# Shaping a minibinder for GTP 3',8-cyclase

An arginine on a strand of Staphylococcus aureus GTP 3',8-cyclase offers a binder three handles: a positive charge, a long side chain to lie against, and a backbone to pair with. Beside it, in the target's radical SAM core domain, runs a helix bearing both hydrophobic and charged residues. All structures and binding effects here are computed, not measured.

Target sequence: KLGRPIRDLRLSVTDRCNFRCDYCMPKEVFGDDFVFLPKNELLTFDEMARIAKVYAELGVKKIRITGGEPLMRRDLDVLIAKLNQIDGIEDIGLTTNGLLLKKHGQKLYDAGLRRINVSLDAIDDTLFQSINNRNIKATTILEQIDYATSIGLNVKVNVVIQKGINDDQIIPMLEYFKDKHIEIRFIEFMDVGNDNGWDFSKVVTKDEMLTMIEQHFEID

Starting minibinder, 82 residues: GRYRIIVEARTLEEALRIAAEVMRDNDVEPGLVMPGDPNNPKAVFYLFEEKRDEDGRRYYAVEARFSSDRPLPPEIVIRARQ

The two are predicted to dock like this:
Amino acid sequence: KLGRPIRDLRLSVTDRCNFRCDYCMPKEVFGDDFVFLPKNELLTFDEMARIAKVYAELGVKKIRITGGEPLMRRDLDVLIAKLNQIDGIEDIGLTTNGLLLKKHGQKLYDAGLRRINVSLDAIDDTLFQSINNRNIKATTILEQIDYATSIGLNVKVNVVIQKGINDDQIIPMLEYFKDKHIEIRFIEFMDVGNDNGWDFSKVVTKDEMLTMIEQHFEID
Amino acid sequence: GRYRIIVEARTLEEALRIAAEVMRDNDVEPGLVMPGDPNNPKAVFYLFEEKRDEDGRRYYAVEARFSSDRPLPPEIVIRARQ
């Protein structure tokens, strides 16, 4: 038996989110009447830092902060500062839907955050609004991304591709972000819902995405 | 399915290390520390509590809850608090 070192630690800081995307937080399950975990059942920042320190001793070098939407966790800058003090941790990243970056970004940067991944599954406002179920335009998130880069954060964009829903966004998003010095990553859809049926018809594979990109550039 | 590992040890760090080793030995990714990342159903949720034994000495109980496709016992208990 050959064990690999644990190199990355993901810290989910809350189960709350300000979006209700169909593939991760469908409104039918996570509507306004859904009961989230009470605050006293969440780990405290001291508890998270103690766990992270143990994993750093086990070889973890990178921490990724996630959750539902981590920017909804109050005082997240306190956690960032604690994690930045851990010997052996070389990189702290945060994955966010981006909506609250203007509100919290400066405090997170001042606490030591340098890298974020922004989830943006469409650049078309109408399609994006249908995905987030909270009537938020893609343009709003793009403004938050611009803000984040302006204060010095290294921004990468993650896109979950669902066939027949947002796969037509791949090329427009590539065109938009290539001139902005922002890395964009397209991720194959995985059906992770507990109550959702597994449906392979929603998957666009890595090879299919590459074929679409190659056909676009070859024609041009 | 859903599974859990309960580890008792004299220090929190020892209990966490044992839990991580058990998960790694069973091909469970031990890196998530909070309930429910909706994009990752294999997320590990940690609970821990400081307790005292019958002699009044402190120990820590760590419970790690996770999902796995492997055939595991639904509950694994390790007491390393001697």

Each round changes binder residues in the template, the best design so far.

## Round 1

Is Pro35→Asn with Tyr46→Met beneficial, detrimental or neutral?

Prediction: Neutral, so the template stays. Methionine cannot keep tyrosine's hydrogen bond to target Tyr55 and leaves target Ile51. Asn35 settles against target Leu37, which may partly compensate as the binder shifts.

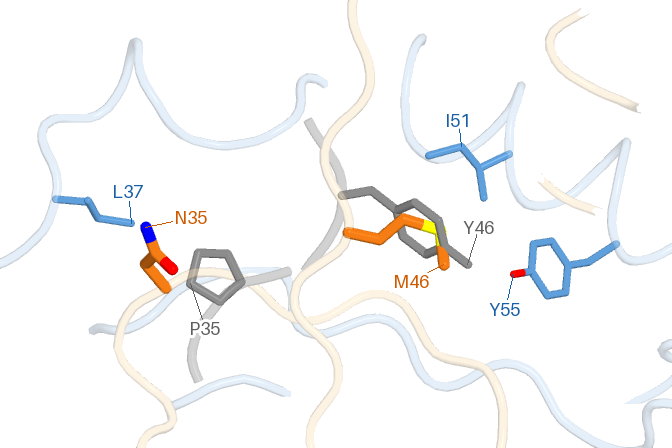
Pro35→Asn and Tyr46→Met near target Leu37, Ile51 and Tyr55, with old side chains gray, new ones orange and target residues blue. These views use one predicted model apiece and draw its polar contacts as dashes; the description keeps to bonds found in a majority of the models.

## Round 2

Does the Gly31→Asp, Val33→Leu variant outperform the template at binding?

Prediction: No, they perform alike. Position 31 trades a backbone hydrogen bond with target Arg10 for a salt bridge, and both new residues reach target Ser12. The exchange appears even and is not kept.

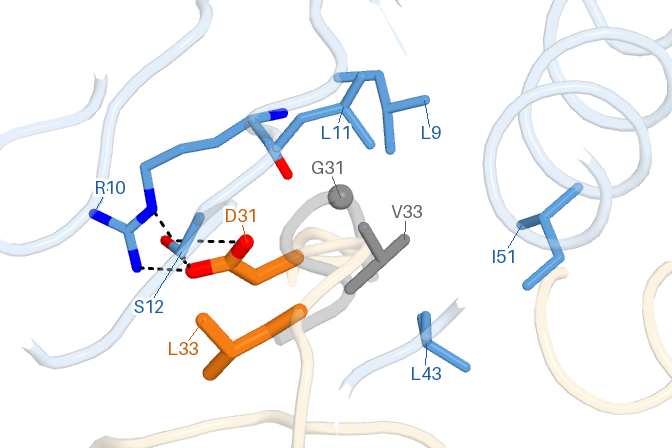
Gly31→Asp and Val33→Leu near target Arg10 and Ser12.

## Round 3

Do Met34→Asn, Pro38→Met and Asn40→Asp make a stronger or weaker binder?

Prediction: Neither, and the template stands. Met38 finds a patch around target Phe30 and Phe36, while Asp40 pairs with target Arg10. These added contacts do not explain the flat result.

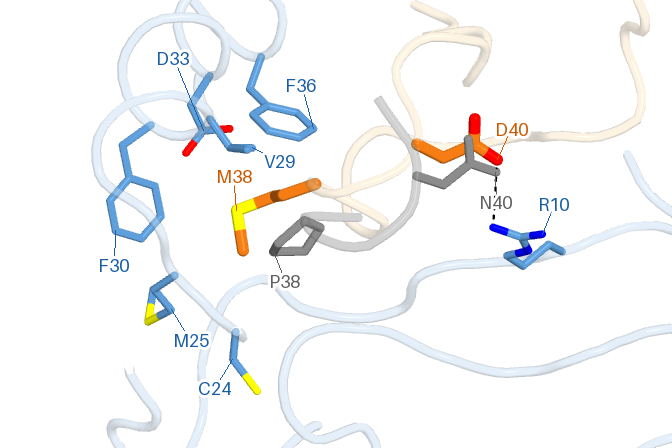
Pro38→Met and Asn40→Asp near target Arg10, Phe30 and Phe36.

## Round 4

Does the Pro30→Ser, Leu32→Asp variant hold the target more tightly?

Prediction: Seemingly not; its grip stays similar, and neither change is kept. Ser30 retains target Ile6 but loses target Tyr55. Asp32 replaces packing against target Arg10 with a salt bridge, plausibly a fair swap.

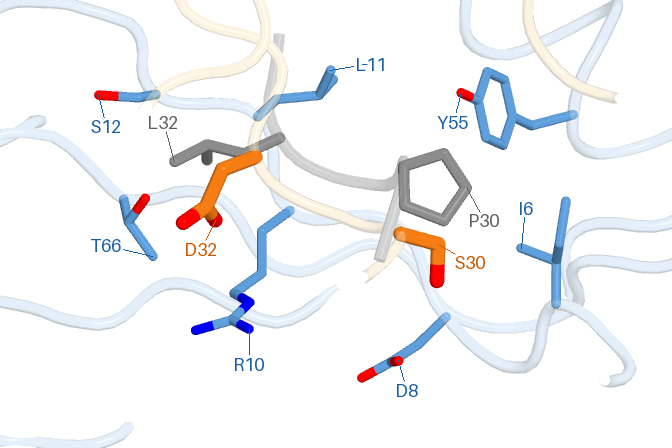
Pro30→Ser and Leu32→Asp near target Ile6, Arg10 and Tyr55.

## Round 5

Are Leu16→Ile, Arg24→Leu and Asp25→Glu together beneficial, detrimental or neutral?

Prediction: Beneficial, and this becomes the template. Ile16 adds target Tyr55 to its hold on target Ile51 and Val54. Leu24 meets target Ile6 as arginine does, but is probably a better hydrophobic match. Glu25 has no lasting partner, while binder Leu32 gains backbone pairing with target Arg10. No single change can take the credit.

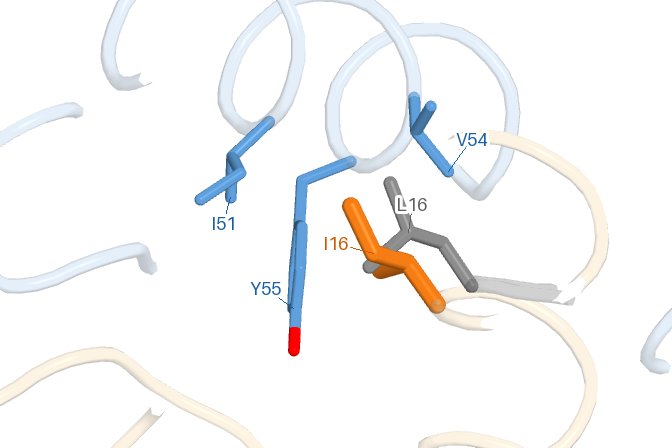
Leu16→Ile near target Ile51, Val54 and Tyr55.

## Round 6

Does Glu21→Arg with Leu32→Asp outperform the template?

Prediction: No, it underperforms badly. In this template, Leu32 nestles among target Leu11, Leu43 and Ile51; aspartate abandons them for a salt bridge with target Arg10. Leucine's more hydrophobic setting may explain the contrast with round 4, though position 21 also loses target Leu2.

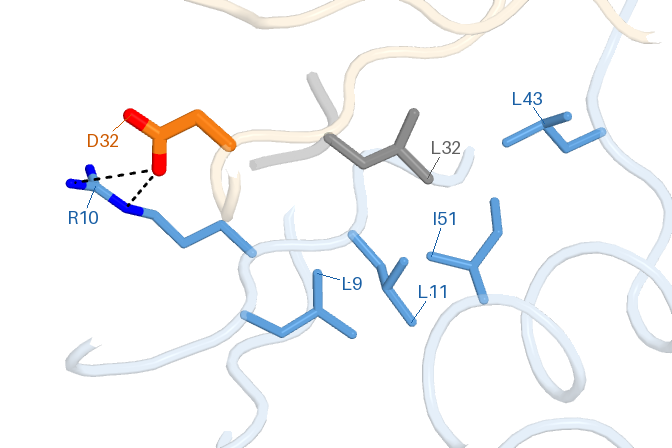
Leu32→Asp near target Arg10, Leu11, Leu43 and Ile51.

## Round 7

Is the Pro30→Phe, Asn39→Val, Phe48→His variant a stronger or weaker binder?

Prediction: About on par, so it is set aside. His48 gives up target Leu43 and Glu47, and Val39 only grazes the target. Phe30 reaches target Leu9 and Ile51 and pairs with the backbone of target Arg10, perhaps offsetting the loss.

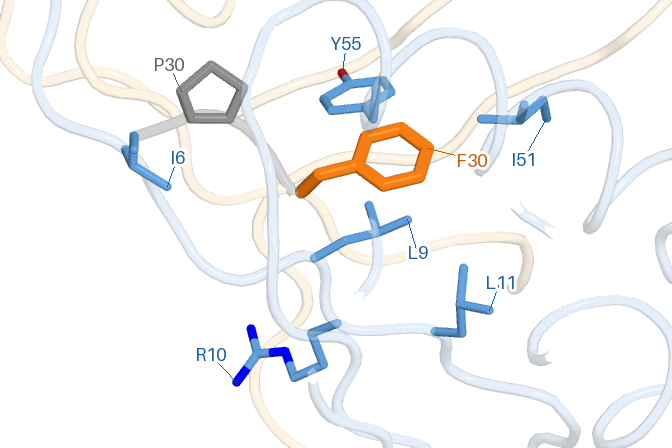
Pro30→Phe near target Leu9, Arg10, Ile51 and Tyr55.

## Round 8

Do Leu12→Glu, Leu24→Arg and Gly36→Pro tighten the binder's hold?

Prediction: Seemingly not; it probably loosens. Glu12 gains a salt bridge with target Arg50, but binder Glu13 loses its own, suggesting the acids compete. Arg24 puts a charge beside hydrophobic target Leu2 and Ile6, and Pro36 makes no lasting contact.

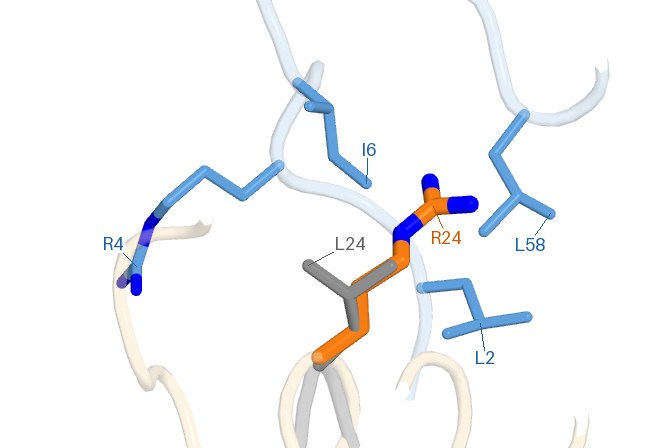
Leu24→Arg near target Leu2, Arg4 and Ile6, with the old binder overlaid on the new pose.

## Round 9

Which label fits Glu29→Val, Pro30→Val and Arg65→Met: beneficial, detrimental or neutral?

Prediction: Detrimental. Val29 cannot supply glutamate's hydrogen bond to the backbone of target Arg7. Position 30 moves from target Ile6 and Tyr55 to Arg10, and position 65 loses target Val35. Any of these losses could contribute.

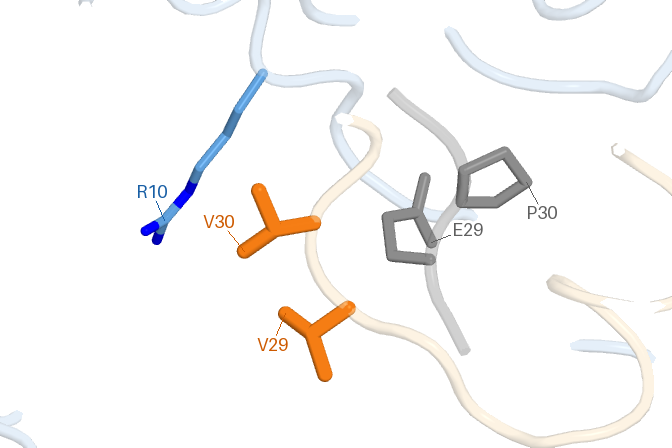
Glu29→Val and Pro30→Val near target Arg10, with the old binder overlaid on the new pose.

## Round 10

Does Leu24→Gln with Met34→Thr outperform the template?

Prediction: No, it probably underperforms. Gln24 adds hydrogen bonds with target Arg4, but position 34 loses its backbone bond to target Ser12, and binder Leu32 unpairs from target Arg10. Loosening along the strand may outweigh the gain.

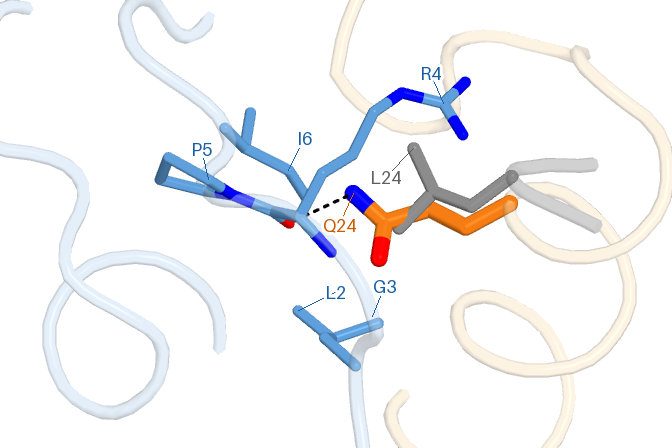
Leu24→Gln near target Leu2, Arg4 and Ile6.

## Round 11

Do Arg17→Asn and Phe48→Ser make binding stronger or weaker?

Prediction: Weaker. Neutral Asn17 rests on target Val54 instead of forming a salt bridge with target Glu57, and small Ser48 loses target Leu43 and Glu47. The binder docks differently, perhaps because both anchors go at once.

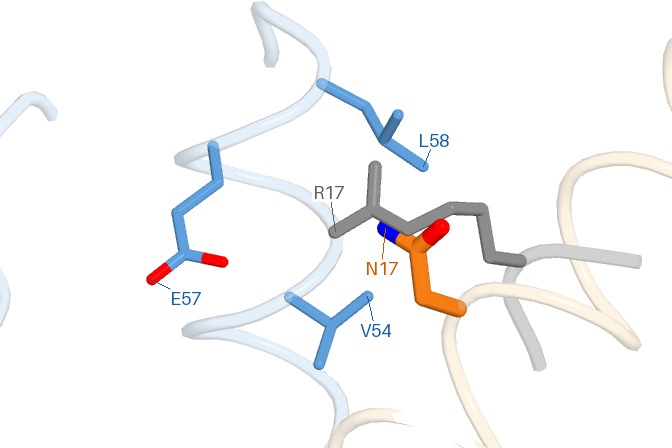
Arg17→Asn near target Val54, Glu57 and Leu58.

## Round 12

Does the Arg17→Trp, Pro38→Leu, Tyr46→Leu variant hold on more tightly?

Prediction: Seemingly not; its grip loosens. Position 17 loses its salt bridge with target Glu57, and position 46 its hydrogen bond to target Tyr55. Trp17's packing against target Leu2 and Leu58 and Leu38's backbone bond with target Lys27 apparently cannot compensate.

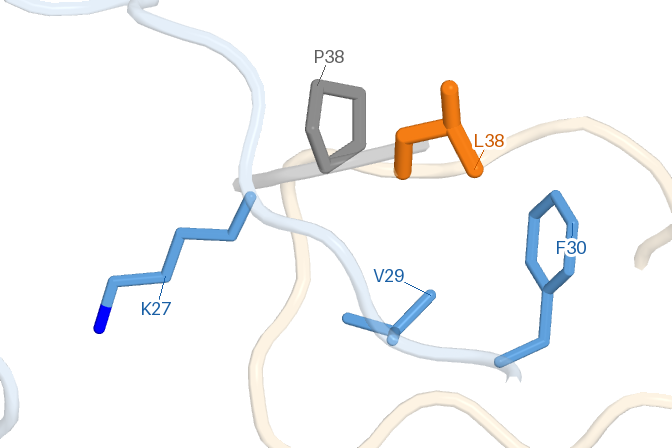
Pro38→Leu near target Lys27 and Phe30, with the old binder overlaid on the new pose.

## Round 13

Are Glu29→Asp, Asp37→Thr and Asn39→Arg beneficial, detrimental or neutral?

Prediction: Beneficial, and all enter the template. Arg39 lies against target Phe30, while positions 29 and 37 release target Arg7 and Arg10, respectively. Backbone pairing with target Arg10 passes from binder Leu32 to Gly31, and binder Pro30 gains a hydrogen bond with target Tyr55. This reseating may matter more than the new side-chain contact.

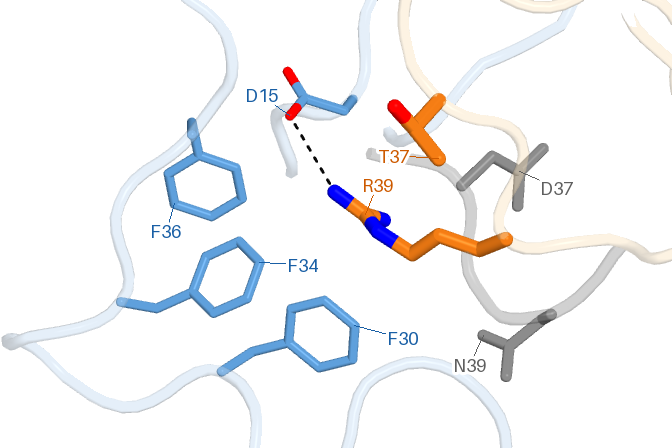
Asp37→Thr and Asn39→Arg near target Asp15 and Phe30, with the old binder overlaid on the new pose.

## Round 14

Does the Leu12→Glu, Ala20→Trp, Pro30→Asn variant outperform the template?

Prediction: No, it falls far behind. No reliable placement emerges, so its contacts are unknown. Tryptophan may crowd target Tyr55 and Leu58, which alanine only brushes, while the other changes put packing against target Arg50, Ile6 and Tyr55 at risk.

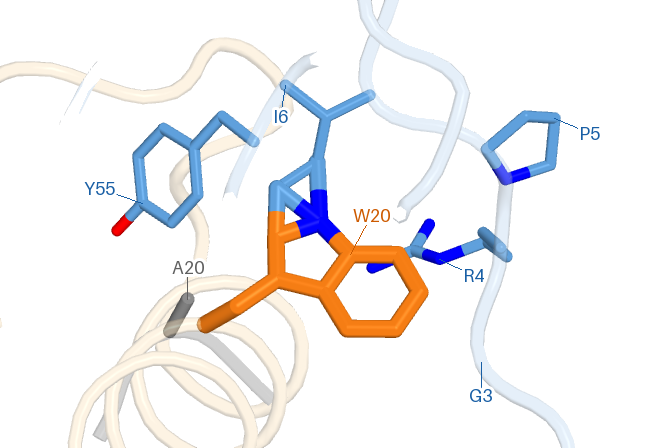
Ala20→Trp near target Ile6 and Tyr55, with the old binder overlaid on the new pose.

## Round 15

Do Leu12→Ile and Arg39→Asn give a stronger or weaker binder?

Prediction: Slightly stronger, and both carry forward. Ile12 rests against target Arg50 as leucine does. Asn39 lets go of target Phe30, suggesting that contact is dispensable. The contacts leave the small gain unexplained.

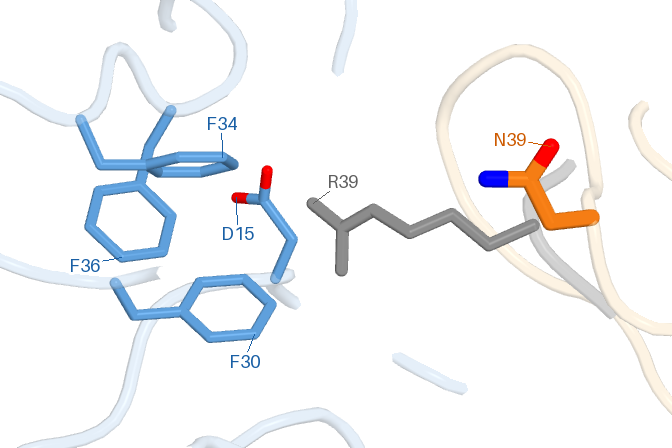
Arg39→Asn near target Asp15 and Phe30.

## Round 16

Does Glu13→Trp with Tyr46→Trp tighten the grip?

Prediction: Seemingly not; it loosens sharply. The binder cannot be placed with confidence. The changes remove the acid that pairs with target Arg50 and the hydroxyl that bonds to target Tyr55, and the bulkier rings may not fit.

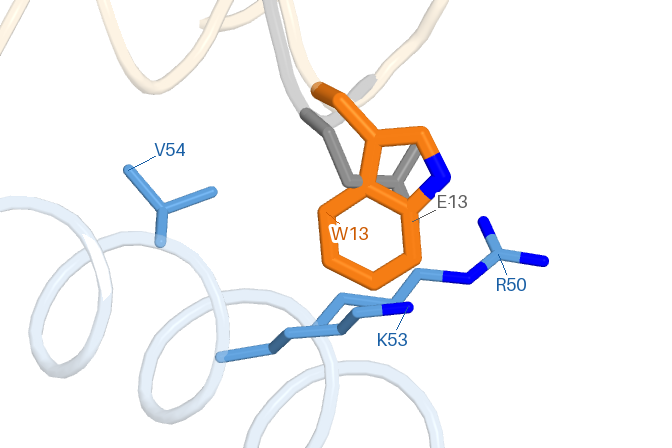
Glu13→Trp near target Arg50, Lys53 and Val54.

## Round 17

Is combining Glu21→Tyr, Asp27→Tyr and Asp29→Glu beneficial, detrimental or neutral?

Prediction: Strongly detrimental. In this template, Asp27 and Asp29 form salt bridges with target Arg4 and Arg10, respectively. Both disappear, although Glu29 keeps its charge, so side-chain length may matter. Tyr21's new contact with target Leu2 seems a poor substitute.

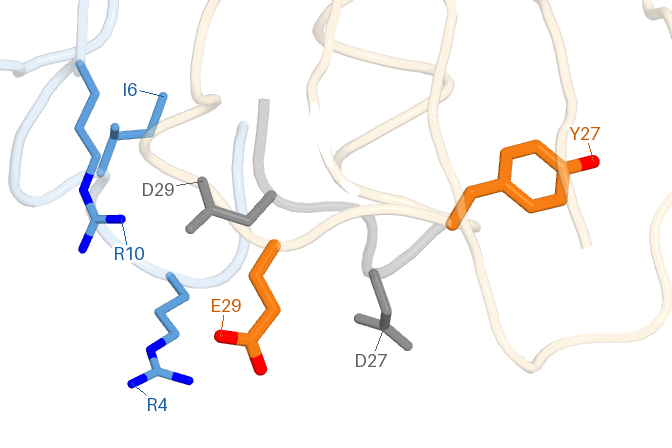
Asp27→Tyr and Asp29→Glu near target Arg4, Ile6 and Arg10.

## Round 18

Does the Leu24→Arg, Leu32→Asp, Met34→Pro variant outperform the template?

Prediction: No, it underperforms by a wide margin. With no dependable pose, the cause is uncertain. Charges replace the leucines touching target Ile6 and Arg10, and proline may distort the binder's strand beside target Ser12.

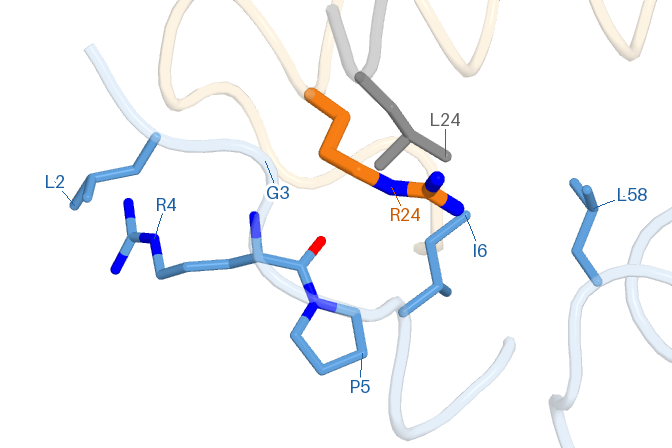
Leu24→Arg near target Leu2, Arg4 and Ile6.

## Round 19

Do Glu13→Gln, Tyr46→Met and Phe48→His make a stronger or weaker binder?

Prediction: Far weaker. Gln13 keeps target Val54 but loses the salt bridge with target Arg50, and positions 46 and 48 both disengage. Met46 and His48 each appear in an earlier neutral variant, so the losses may compound, though the template also differs.

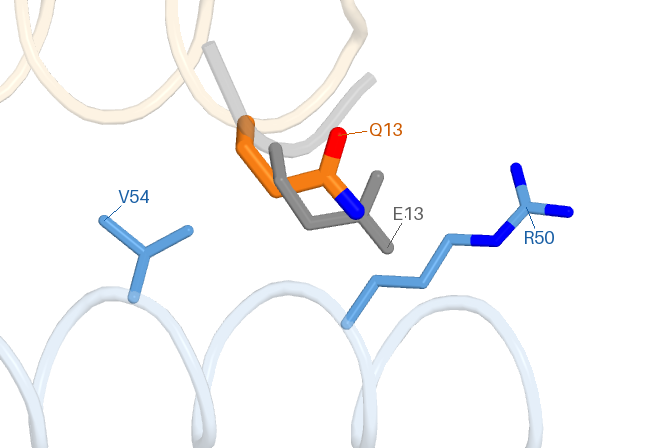
Glu13→Gln near target Arg50 and Val54.

## What does this target want from a binder?

The best design comes from round 15 and is predicted to bind far better than the start. It carries Leu12→Ile, Leu16→Ile, Arg24→Leu, Asp25→Glu, Glu29→Asp and Asp37→Thr.

Final sequence: GRYRIIVEARTIEEAIRIAAEVMLENDVDPGLVMPGTPNNPKAVFYLFEEKRDEDGRRYYAVEARFSSDRPLPPEIVIRARQ

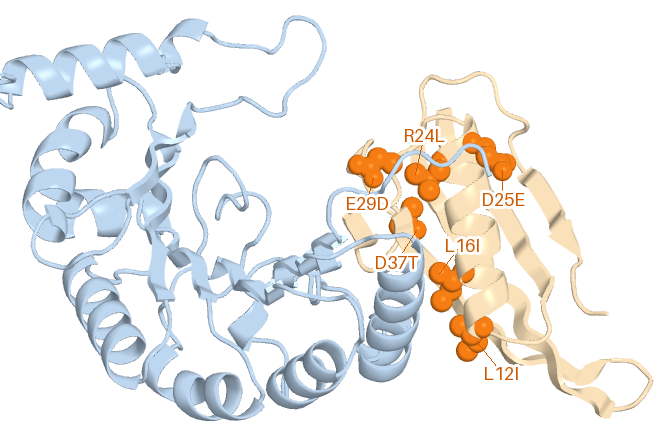
The final complex, with the target pale blue, the binder pale orange and side chains that differ from the start as orange spheres.

On the binder's helix, the predictions favor branched hydrophobic residues: Ile12 against target Arg50, Ile16 against target Ile51 and Val54, and Leu24 against target Ile6. Binder Glu13 and Arg17 complement the charges of target Arg50 and Glu57.

In the following loop and strand, they favor short acids at 27 and 29 for target Arg4 and Arg10, with binder Gly31 and Val33 pairing along the backbone at target Arg10 and Ser12. Binder Pro30, Val33, Tyr46 and Phe48 cover the hydrophobic surface around target Ile51 and Tyr55.

Because changes come in groups, the cautions are tentative. The predictions argue against removing several salt bridges or aromatic anchors together, putting tryptophan on the helix's contact face, making Leu24 polar, or placing aspartate at 32 in the later templates. Extra contacts around target Phe30 show no clear benefit.